# A three-helix minibinder on a BLUF domain, mutation by mutation

The target is a BLUF domain-containing protein from Pseudomonadota; BLUF domains are flavin-binding sensors of blue light. Structures and binding effects here are all computed predictions, and none come from measurements.

Target sequence: MPIRAVVYTSEAAADIAASRLGQTGGRLCGIVDDAARFNRDAGVTGVLLFDGARFVQYMEGPDDGLQVAYSRVLGASSHSGLIELQRGRVGQRRLPFWPMHWLPVEPTELRRVAGADWTGFVQREGTAAPTTTATGMELLRALVEPYTASPSTESP

Starting design, 65 residues: SSNFLKKLMSLQFESRRFLKSQEGAPEIRKEFLRLHDKWQREFKDGEISFDEMRRLIREFMERHQ

Here is the predicted structure of the unmutated complex.
């Protein structure tokens, strides 16, 4: 089954940026839990980067599930000013770890990811090249890597 | 201003920094992630406070640094 992906940037709604301690888990955590529940049923995996004010989200899955998940994102009141950075085929899953998980990033990191080259969702093996050569997919993978600490289950 | 969001972001950046510092110790990363998820669920369920969750996470990190 071909896997497709979408990546976008947006601005968090004011009530997320101003979440108060009195809310169980905060508004951000609730939005992520709801997205994870929906995305699990839709066969979608992805991550959400948050810098305190803005989002970058990557989602991947089968075309029908991804279309519905992305339609839900486009209608959500949790953010505004959505700019789609790229959409297309990825062949096989790039970030299969969670139906949704959020990660903190610095504002400079978010801007770098949002401004990177997302064409074709290219991920080249083994490069340690600095900021001038990394693709958006490579930057995202590097940000996600520390959270994927699991033993190798691919042992033959 | 959003004091909770600042506290949450600070804790999550500390957690990210810890995970990066444990690159050569995948079992420590795995245990941390498991406990971090557990304590976040307990916080969301109202079983522990945010300050208690933060203390538990920080104590784990201190033991392994």
């Amino acid at each position: 089954m071909p896997i497709r992906a979408v990546v976008y940037t947006s601005e968090a709604a004011a009530d997320i940026a101003a979440s108060r301690l009195g809310q169980t888990g905060g508004r951000l955590c609730g939005i992520v839990d709801d997205a994870a529940r929906f995305n699990r049923d839709a066969g979608v995996t992805g991550v959400l980067l948050f810098d305190g004010a803005r989002f970058v989200q990557y989602m991947e899955g089968p075309d029908d599930g991804l279309q519905v998940a992305y339609s839900r994102v486009l209608g959500a009141s949790s953010h505004s000013g959505l700019i789609e950075l790229q959409r297309g085929r990825v062949g096989q899953r790039r970030l299969p770890f969670w139906p949704m998980h959020w990660l903190p990033v610095e504002p400079t990191e978010l801007r770098r990811v949002a401004g990177a080259d997302w064409t074709g969702f290219v991920q080249r093996e083994g490069t340690a090249a600095p900021t001038t050569t990394a693709t958006g997919m490579e930057l995202l993978r590097a940000l996600v890597e520390p959270y994927t600490a699991s033993p190798s289950t691919e042992s033959p | 201003s959003s004091n909770f969001l600042k506290k949450l972001m600070s804790l999550q950046f500390e957690s990210r920094r810890f995970l990066k510092s444990q690159e050569g110790a995948p079992e420590i990363r795995k245990e941390f992630l498991r406990l971090h998820d557990k304590w976040q669920r307990e916080f969301k369920d109202g079983e522990i406070s945010f300050d208690e969750m933060r203390r538990l996470i920080r104590e784990f990190m201190e033991r392994h640094q």

The binder is a bundle of three helices, and helix 1 does most of the touching. Its F4 and L5 lie near the target's 17–25 loop, with L5 also on target F50. L8, M9 and Q12 sit against target W102, and F13 reaches P104, V105 and E106. R16 pairs with target E109, and its side chain hydrogen-bonds to the backbone of P104. Helix 2 adds R29, in a salt bridge with target E145, L33 on Y147 and A149, and K44, in a salt bridge with D33. Each mutant below is compared with the incumbent, the best design so far.

## H64F

H64 sits near the end of helix 3 and has no steady contact with the target. The mutation swaps a polar ring for a greasy one. The mutant scores above the incumbent and replaces it, so F64 is carried forward. F64 doesn't touch the target either. Elsewhere, binder F43 gains target T24, while F4 lets go of S19, R20 and L21. These contacts don't explain the gain.

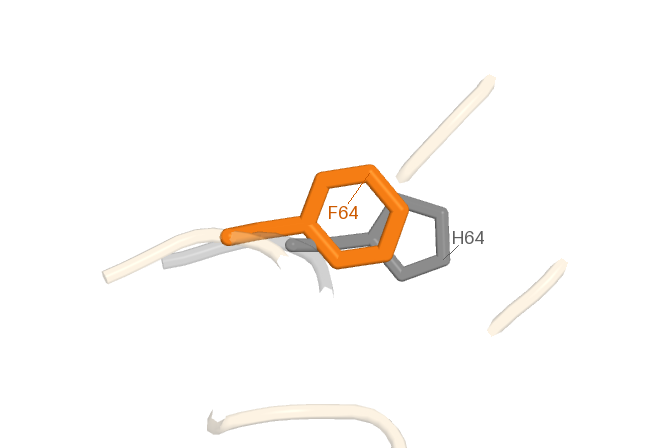
Close-up of H64F, old side chain gray and new one orange; no target residue is close enough to be drawn. Dashes in these pictures mark polar contacts in a single prediction; only those that persist from model to model count as bonds in the text.

## R16Y/E27T

R16, on helix 1, holds target E109 by a salt bridge and the P104 backbone by a hydrogen bond, and also lies against Y147. E27, on helix 2, touches nothing steadily. This mutant changes both. Computed binding goes far down, and the incumbent stays. Y16 rests on target P146 and Y147, but the salt bridge is gone, as tyrosine has no positive charge to offer E109. That probably matters, though the pair doesn't isolate it from E27T.

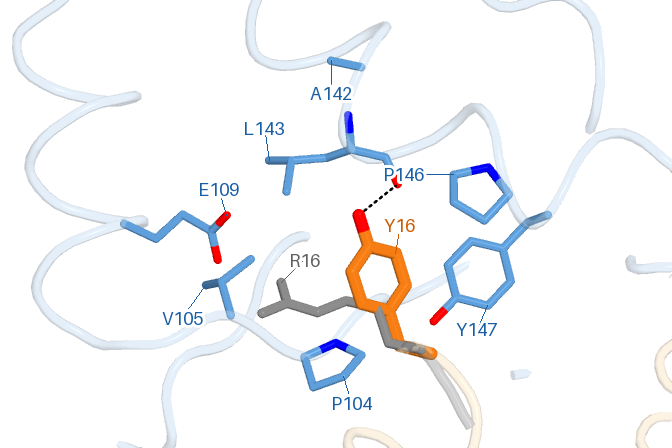
Close-up of R16Y with target residues P104, E109, P146 and Y147 among those drawn.

## S1N

S1 is in the loose stretch before helix 1, where it only grazes target A17 and A18. Asparagine is a little larger and still polar. The mutation is predicted to be tolerated: the mutant scores level with the incumbent, which stays in place. N1 has no lasting contact with the target. Little was held here, so there was probably little to lose.

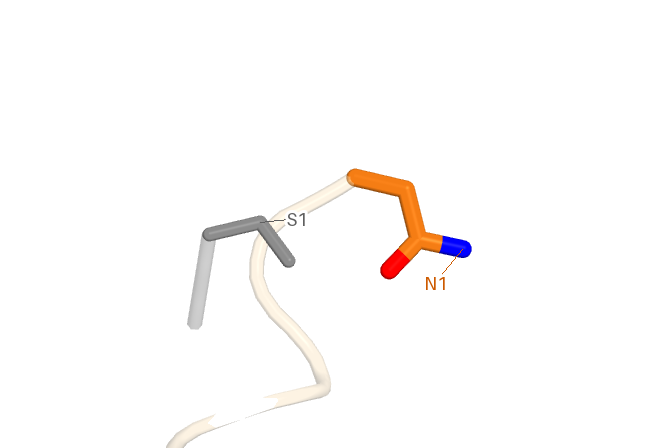
Close-up of S1N, with the old binder laid onto the new pose; no target residue is close enough to be drawn.

## Q12F/F13H

These neighbors on helix 1 both face the target. Q12 lies on W102 and P104, while F13 covers P104, V105 and E106. The mutant puts an aromatic ring at 12 and a more polar one at 13. It is predicted to be severely damaging, and the incumbent stays. The model can't place this mutant reliably, so its new contacts can't be read. A bulkier residue 12 and a less greasy residue 13 may both hurt, but the pair can't say which counts more.

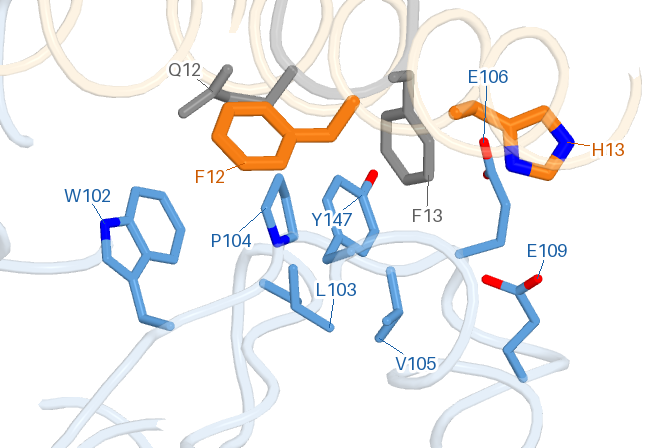
Close-up of Q12F and F13H with target residues W102, P104, V105 and E106 among those drawn.

## M9S

M9 is a central contact of helix 1, its long side chain lying across target F50, D51, W102 and P104. Serine is short and polar. The mutant scores far below the incumbent, which keeps M9. No dependable placement comes out of the model, so contacts for S9 can't be given. The likely reason is the loss of greasy surface against F50 and W102, which serine is too small to replace.

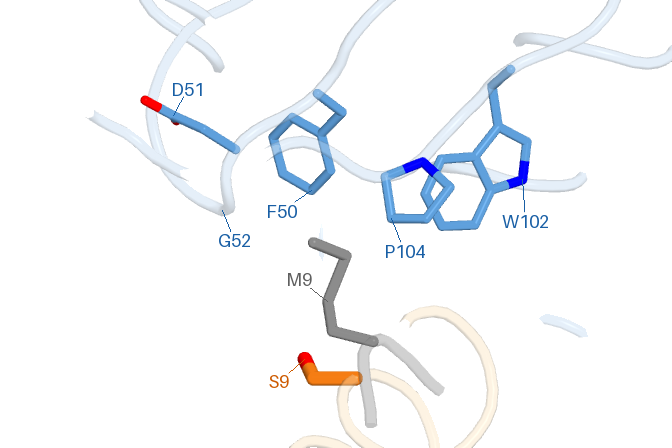
Close-up of M9S, the variant laid onto the earlier design's pose, with target residues F50, D51, W102 and P104 among those drawn.

## L33F

L33 is helix 2's greasy contact, and in the incumbent it rests on target Y147. Phenylalanine keeps the greasiness but adds a ring. Computed binding drops steeply, so L33 is retained. F33 still lies on Y147, so the contact list doesn't account for the loss. The ring's extra bulk may fit poorly here, but that is a guess.

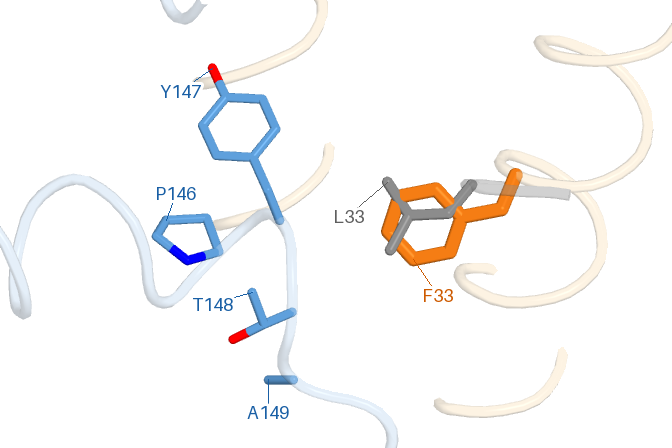
Close-up of L33F with target residues P146, Y147, T148 and A149.

## L33Y

The same position, still leucine in the incumbent and still against target Y147, now takes tyrosine: a ring again, this time with a hydroxyl. This too is predicted to be badly damaging, and the incumbent is unchanged. The modelled position of Y33 is too uncertain to list contacts. Size is again a plausible cause, since both rings are larger than leucine.

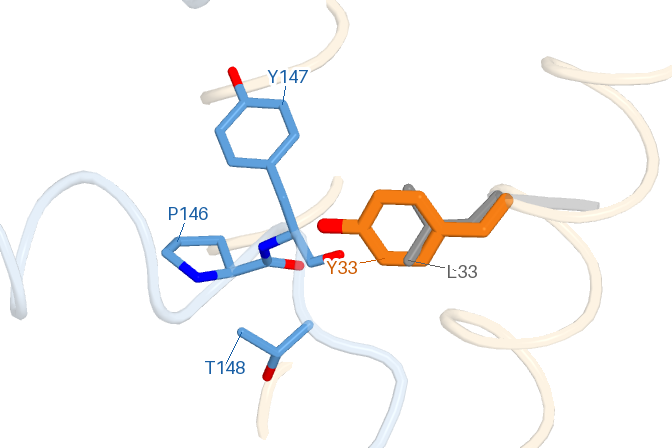
Close-up of L33Y, the variant laid onto the earlier design's pose, with target residues P146, Y147 and T148.

## R29W

R29 lies on helix 2, where it forms a salt bridge with target E145 and covers P146. Tryptophan is large and aromatic but uncharged. The mutant falls far below the incumbent, and R29 stays. The model doesn't settle on a believable pose, so W29's contacts are unknown. Tryptophan can't form a salt bridge with E145, which probably accounts for at least part of the drop.

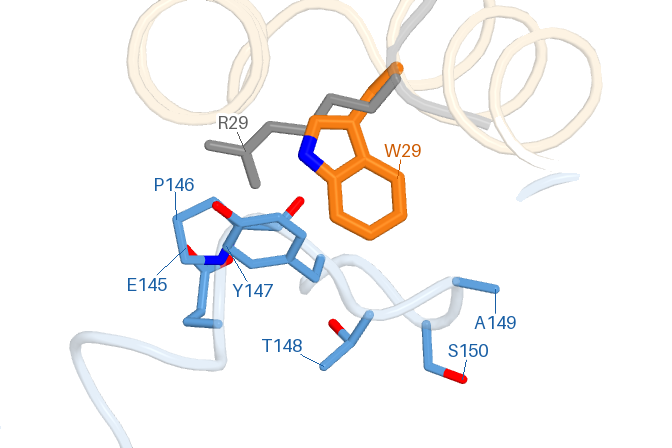
Close-up of R29W, the variant laid onto the earlier design's pose, with target residues E145, P146 and Y147 among those drawn.

## E27K

E27, near the start of helix 2, has no steady target contact. Lysine reverses its charge. The mutant is about even with the incumbent: tolerated, but not carried forward. K27 finds no steady partner on the target either, though binder K44 picks up some packing on target D33. A side chain this far from the target's surface probably has little say in binding.

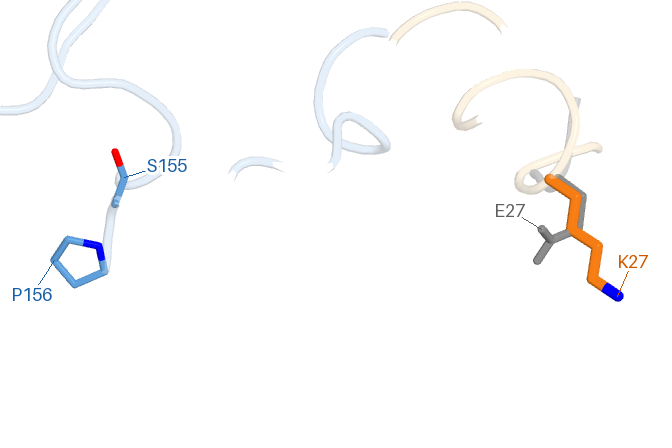
Close-up of E27K with target residues S155 and P156.

## L8F/F13L

Both positions are on the target-facing side of helix 1. L8 lies on target W102, and F13 on P104, V105 and E106. The mutant in effect moves the ring from 13 to 8. It is predicted to be advantageous and becomes the incumbent, carrying F8 and L13 along with F64. F8 now covers G25 as well as W102, while L13 keeps P104 and V105. L5 trades target F50 for G52, and F4 loses G25. An aromatic ring probably suits the ground beside W102, but the two mutations aren't separated here.

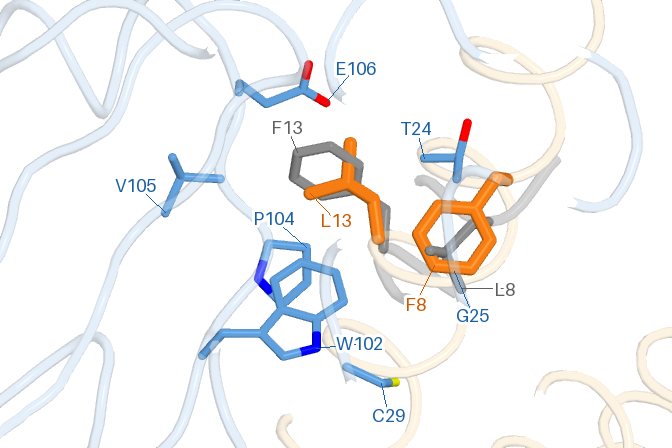
Close-up of L8F and F13L with target residues G25, W102, P104 and V105 among those drawn.

## F4A/Q40M

In the new incumbent, F4 at the start of helix 1 touches only target T24. Q40, on helix 2, has no steady contact. The mutant shrinks the first to alanine and makes the second greasier. Computed binding goes up, and A4 and M40 join the incumbent. A4 still meets T24, and M40 just reaches target C29 and W102. The large ring at 4 seems to have been earning little, though how the gain divides between the two mutations is unknown.

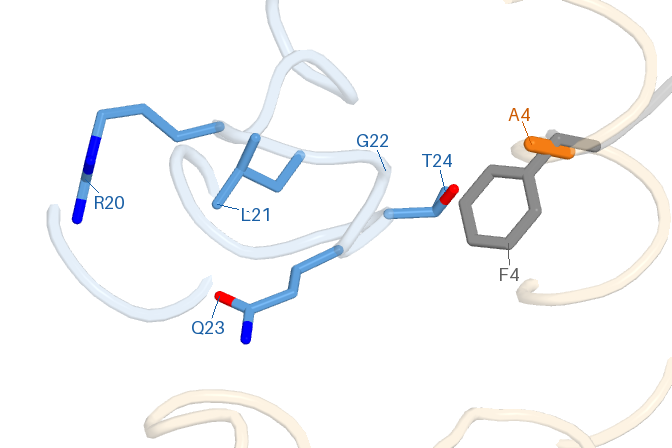
Close-up of F4A with target residues R20, L21, G22, Q23 and T24.

## Q12W

Q12 still lies on target W102 and P104. This mutation, on its own, puts the largest natural side chain there. The result is strongly damaging by prediction, and the incumbent keeps glutamine. The pose is too doubtful to say what W12 touches. Bulk is the simplest suspect, and it would also fit the earlier mutant with phenylalanine at 12.

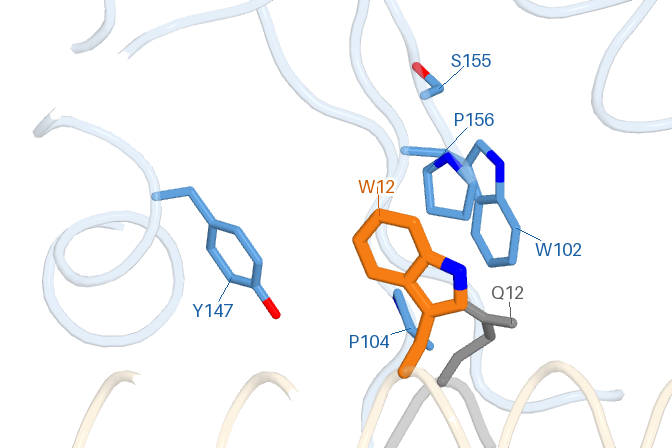
Close-up of Q12W with target residues W102, P104 and Y147 among those drawn.

## R29N/L33G

On helix 2 of the incumbent, R29 bridges to target E145 and covers P146 and A149, while L33 lies on Y147, A149 and S150. The mutant cuts both side chains down, to a short polar one and to none at all. It scores far below the incumbent, which stays. No reliable contacts can be read for N29 or G33. Losing the charge and the greasy surface together is a likely cause, with the shares unknown.

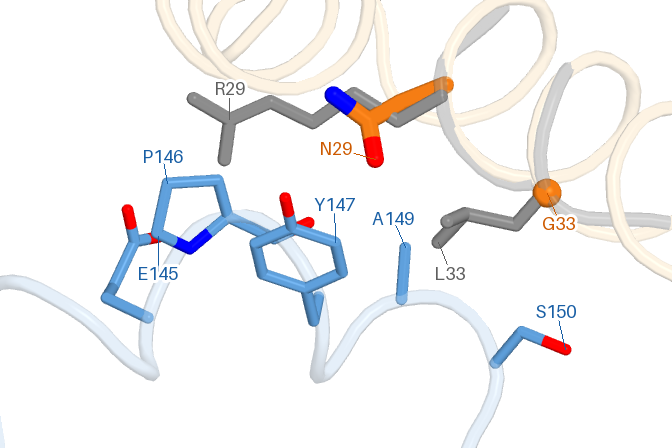
Close-up of R29N and L33G, the variant laid onto the earlier design's pose, with target residues E145, P146, Y147, A149 and S150.

## K30Y/L33F

K30, also on helix 2, only brushes target A149, next to L33's patch of Y147, A149 and S150. The mutant places a ring at each position. Predicted binding falls a long way, and neither mutation is kept. Y30 reaches target P151, F33 holds all of leucine's contacts, and R16 adds packing on P104. On paper nothing is lost, so the contacts don't explain the result; bulk at 33 remains a possible factor.

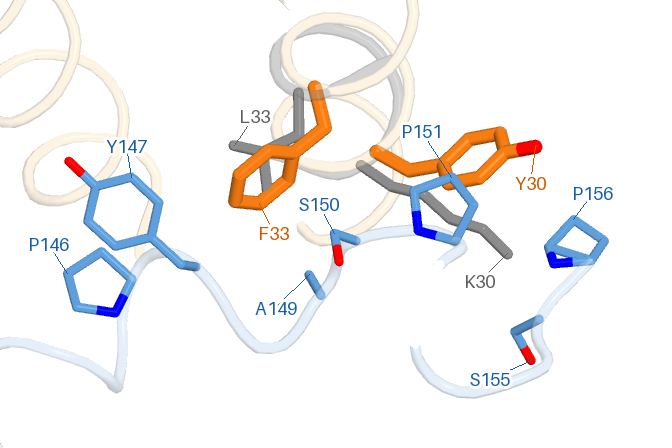
Close-up of K30Y and L33F with target residues Y147, A149, S150 and P151 among those drawn.

## L5F/F8M

L5 sits on target A17 and G52, and F8 on T24, G25 and W102. The mutant enlarges the first and swaps the second's ring for a flexible chain. It lands far below the incumbent, which keeps both residues. F5 gains target F50, but M8 touches only L21. Losing the aromatic contact with W102 probably hurts, though L5F may contribute too.

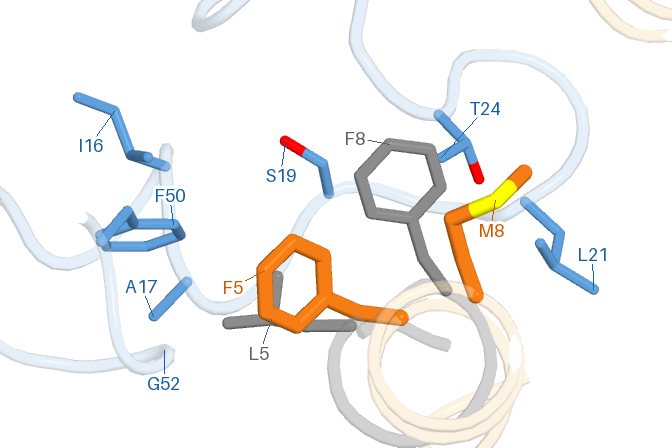
Close-up of L5F and F8M with target residues A17, L21, T24, F50 and G52 among those drawn.

## R16Y/R29L

This mutant removes two arginines at once: R16, bound to target E109 and the P104 backbone, and R29, bound to E145. The outcome is heavily damaging by prediction, and both arginines stay. Neither new residue has a trustworthy position. Two positive charges facing two acidic residues are gone, which is the likeliest reason, although the mutant can't rank them.

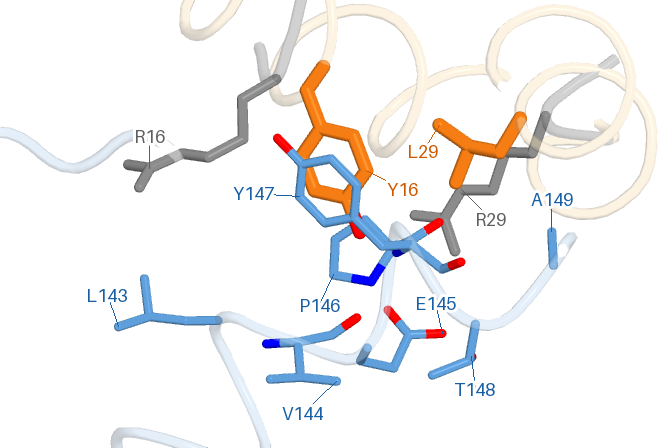
Close-up of R16Y and R29L, the variant laid onto the earlier design's pose, with target residues E145, P146 and Y147 among those drawn.

## F8M/L13F

F8 covers target T24, G25 and W102; L13 covers P104, V105 and E106. The mutant puts methionine at 8 and returns phenylalanine to 13. It scores below the incumbent, a plain loss rather than a collapse, and isn't adopted. F13 touches the same three residues as L13, while M8 shifts to target L21. R16 gains packing on P104 and K44 on C29. The lost contact with W102 is the likelier cause, but L13F isn't ruled out.

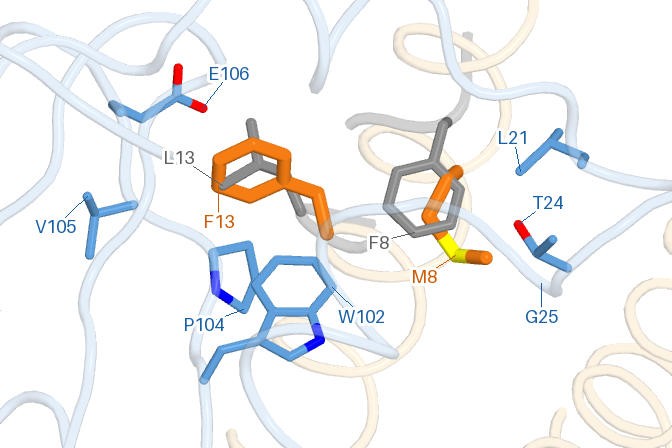
Close-up of F8M and L13F with target residues L21, T24, G25, W102 and P104 among those drawn.

## The final design

The overall best is the incumbent carrying F4A, L8F, F13L, Q40M and H64F. It scores far above the starting design, and its modelled interface is confident.

Final sequence: SSNALKKFMSLQLESRRFLKSQEGAPEIRKEFLRLHDKWMREFKDGEISFDEMRRLIREFMERFQ

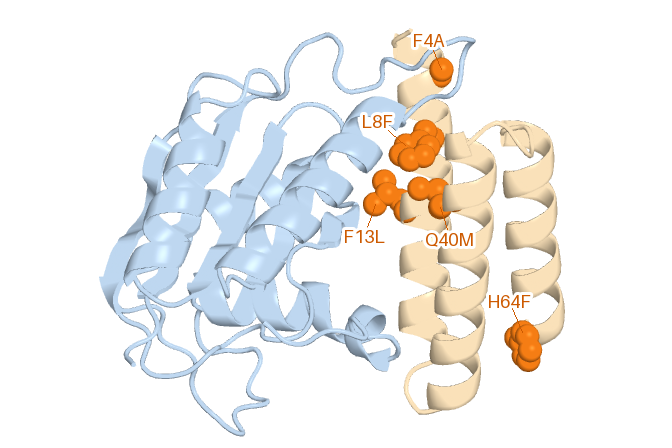
The whole final complex, target pale blue and binder pale orange, with the side chains that differ from the start as orange spheres.

## What this target wants from a binder

The predictions favor a greasy helix 1 over target F50, W102 and P104. Position 9 wants a long, greasy side chain such as methionine, not a short polar one. Position 8 seems to want a ring against W102, though every mutant there also changed a second residue. Position 13 works with leucine or phenylalanine, and position 12 favors glutamine over bulky aromatics.

Around that core, the predictions favor positive charge facing acid. Arginine at 29 answers target E145, and its replacement by tryptophan alone is costly. Arginine at 16 answers E109, though it was only ever replaced alongside another residue. K44 faces D33 but was never tested. Position 33 wants leucine: both larger rings fail there, and glycine fails in a pair.

At the edges, a small residue at 4 looks sufficient, and positions 1 and 27 tolerate the single changes tried. The benefit of phenylalanine at 64 is predicted but unexplained. Above all, avoid giving up the arginines, or adding rings at 12, 29 or 33 just for more contact: L33F keeps its contacts and still scores far lower.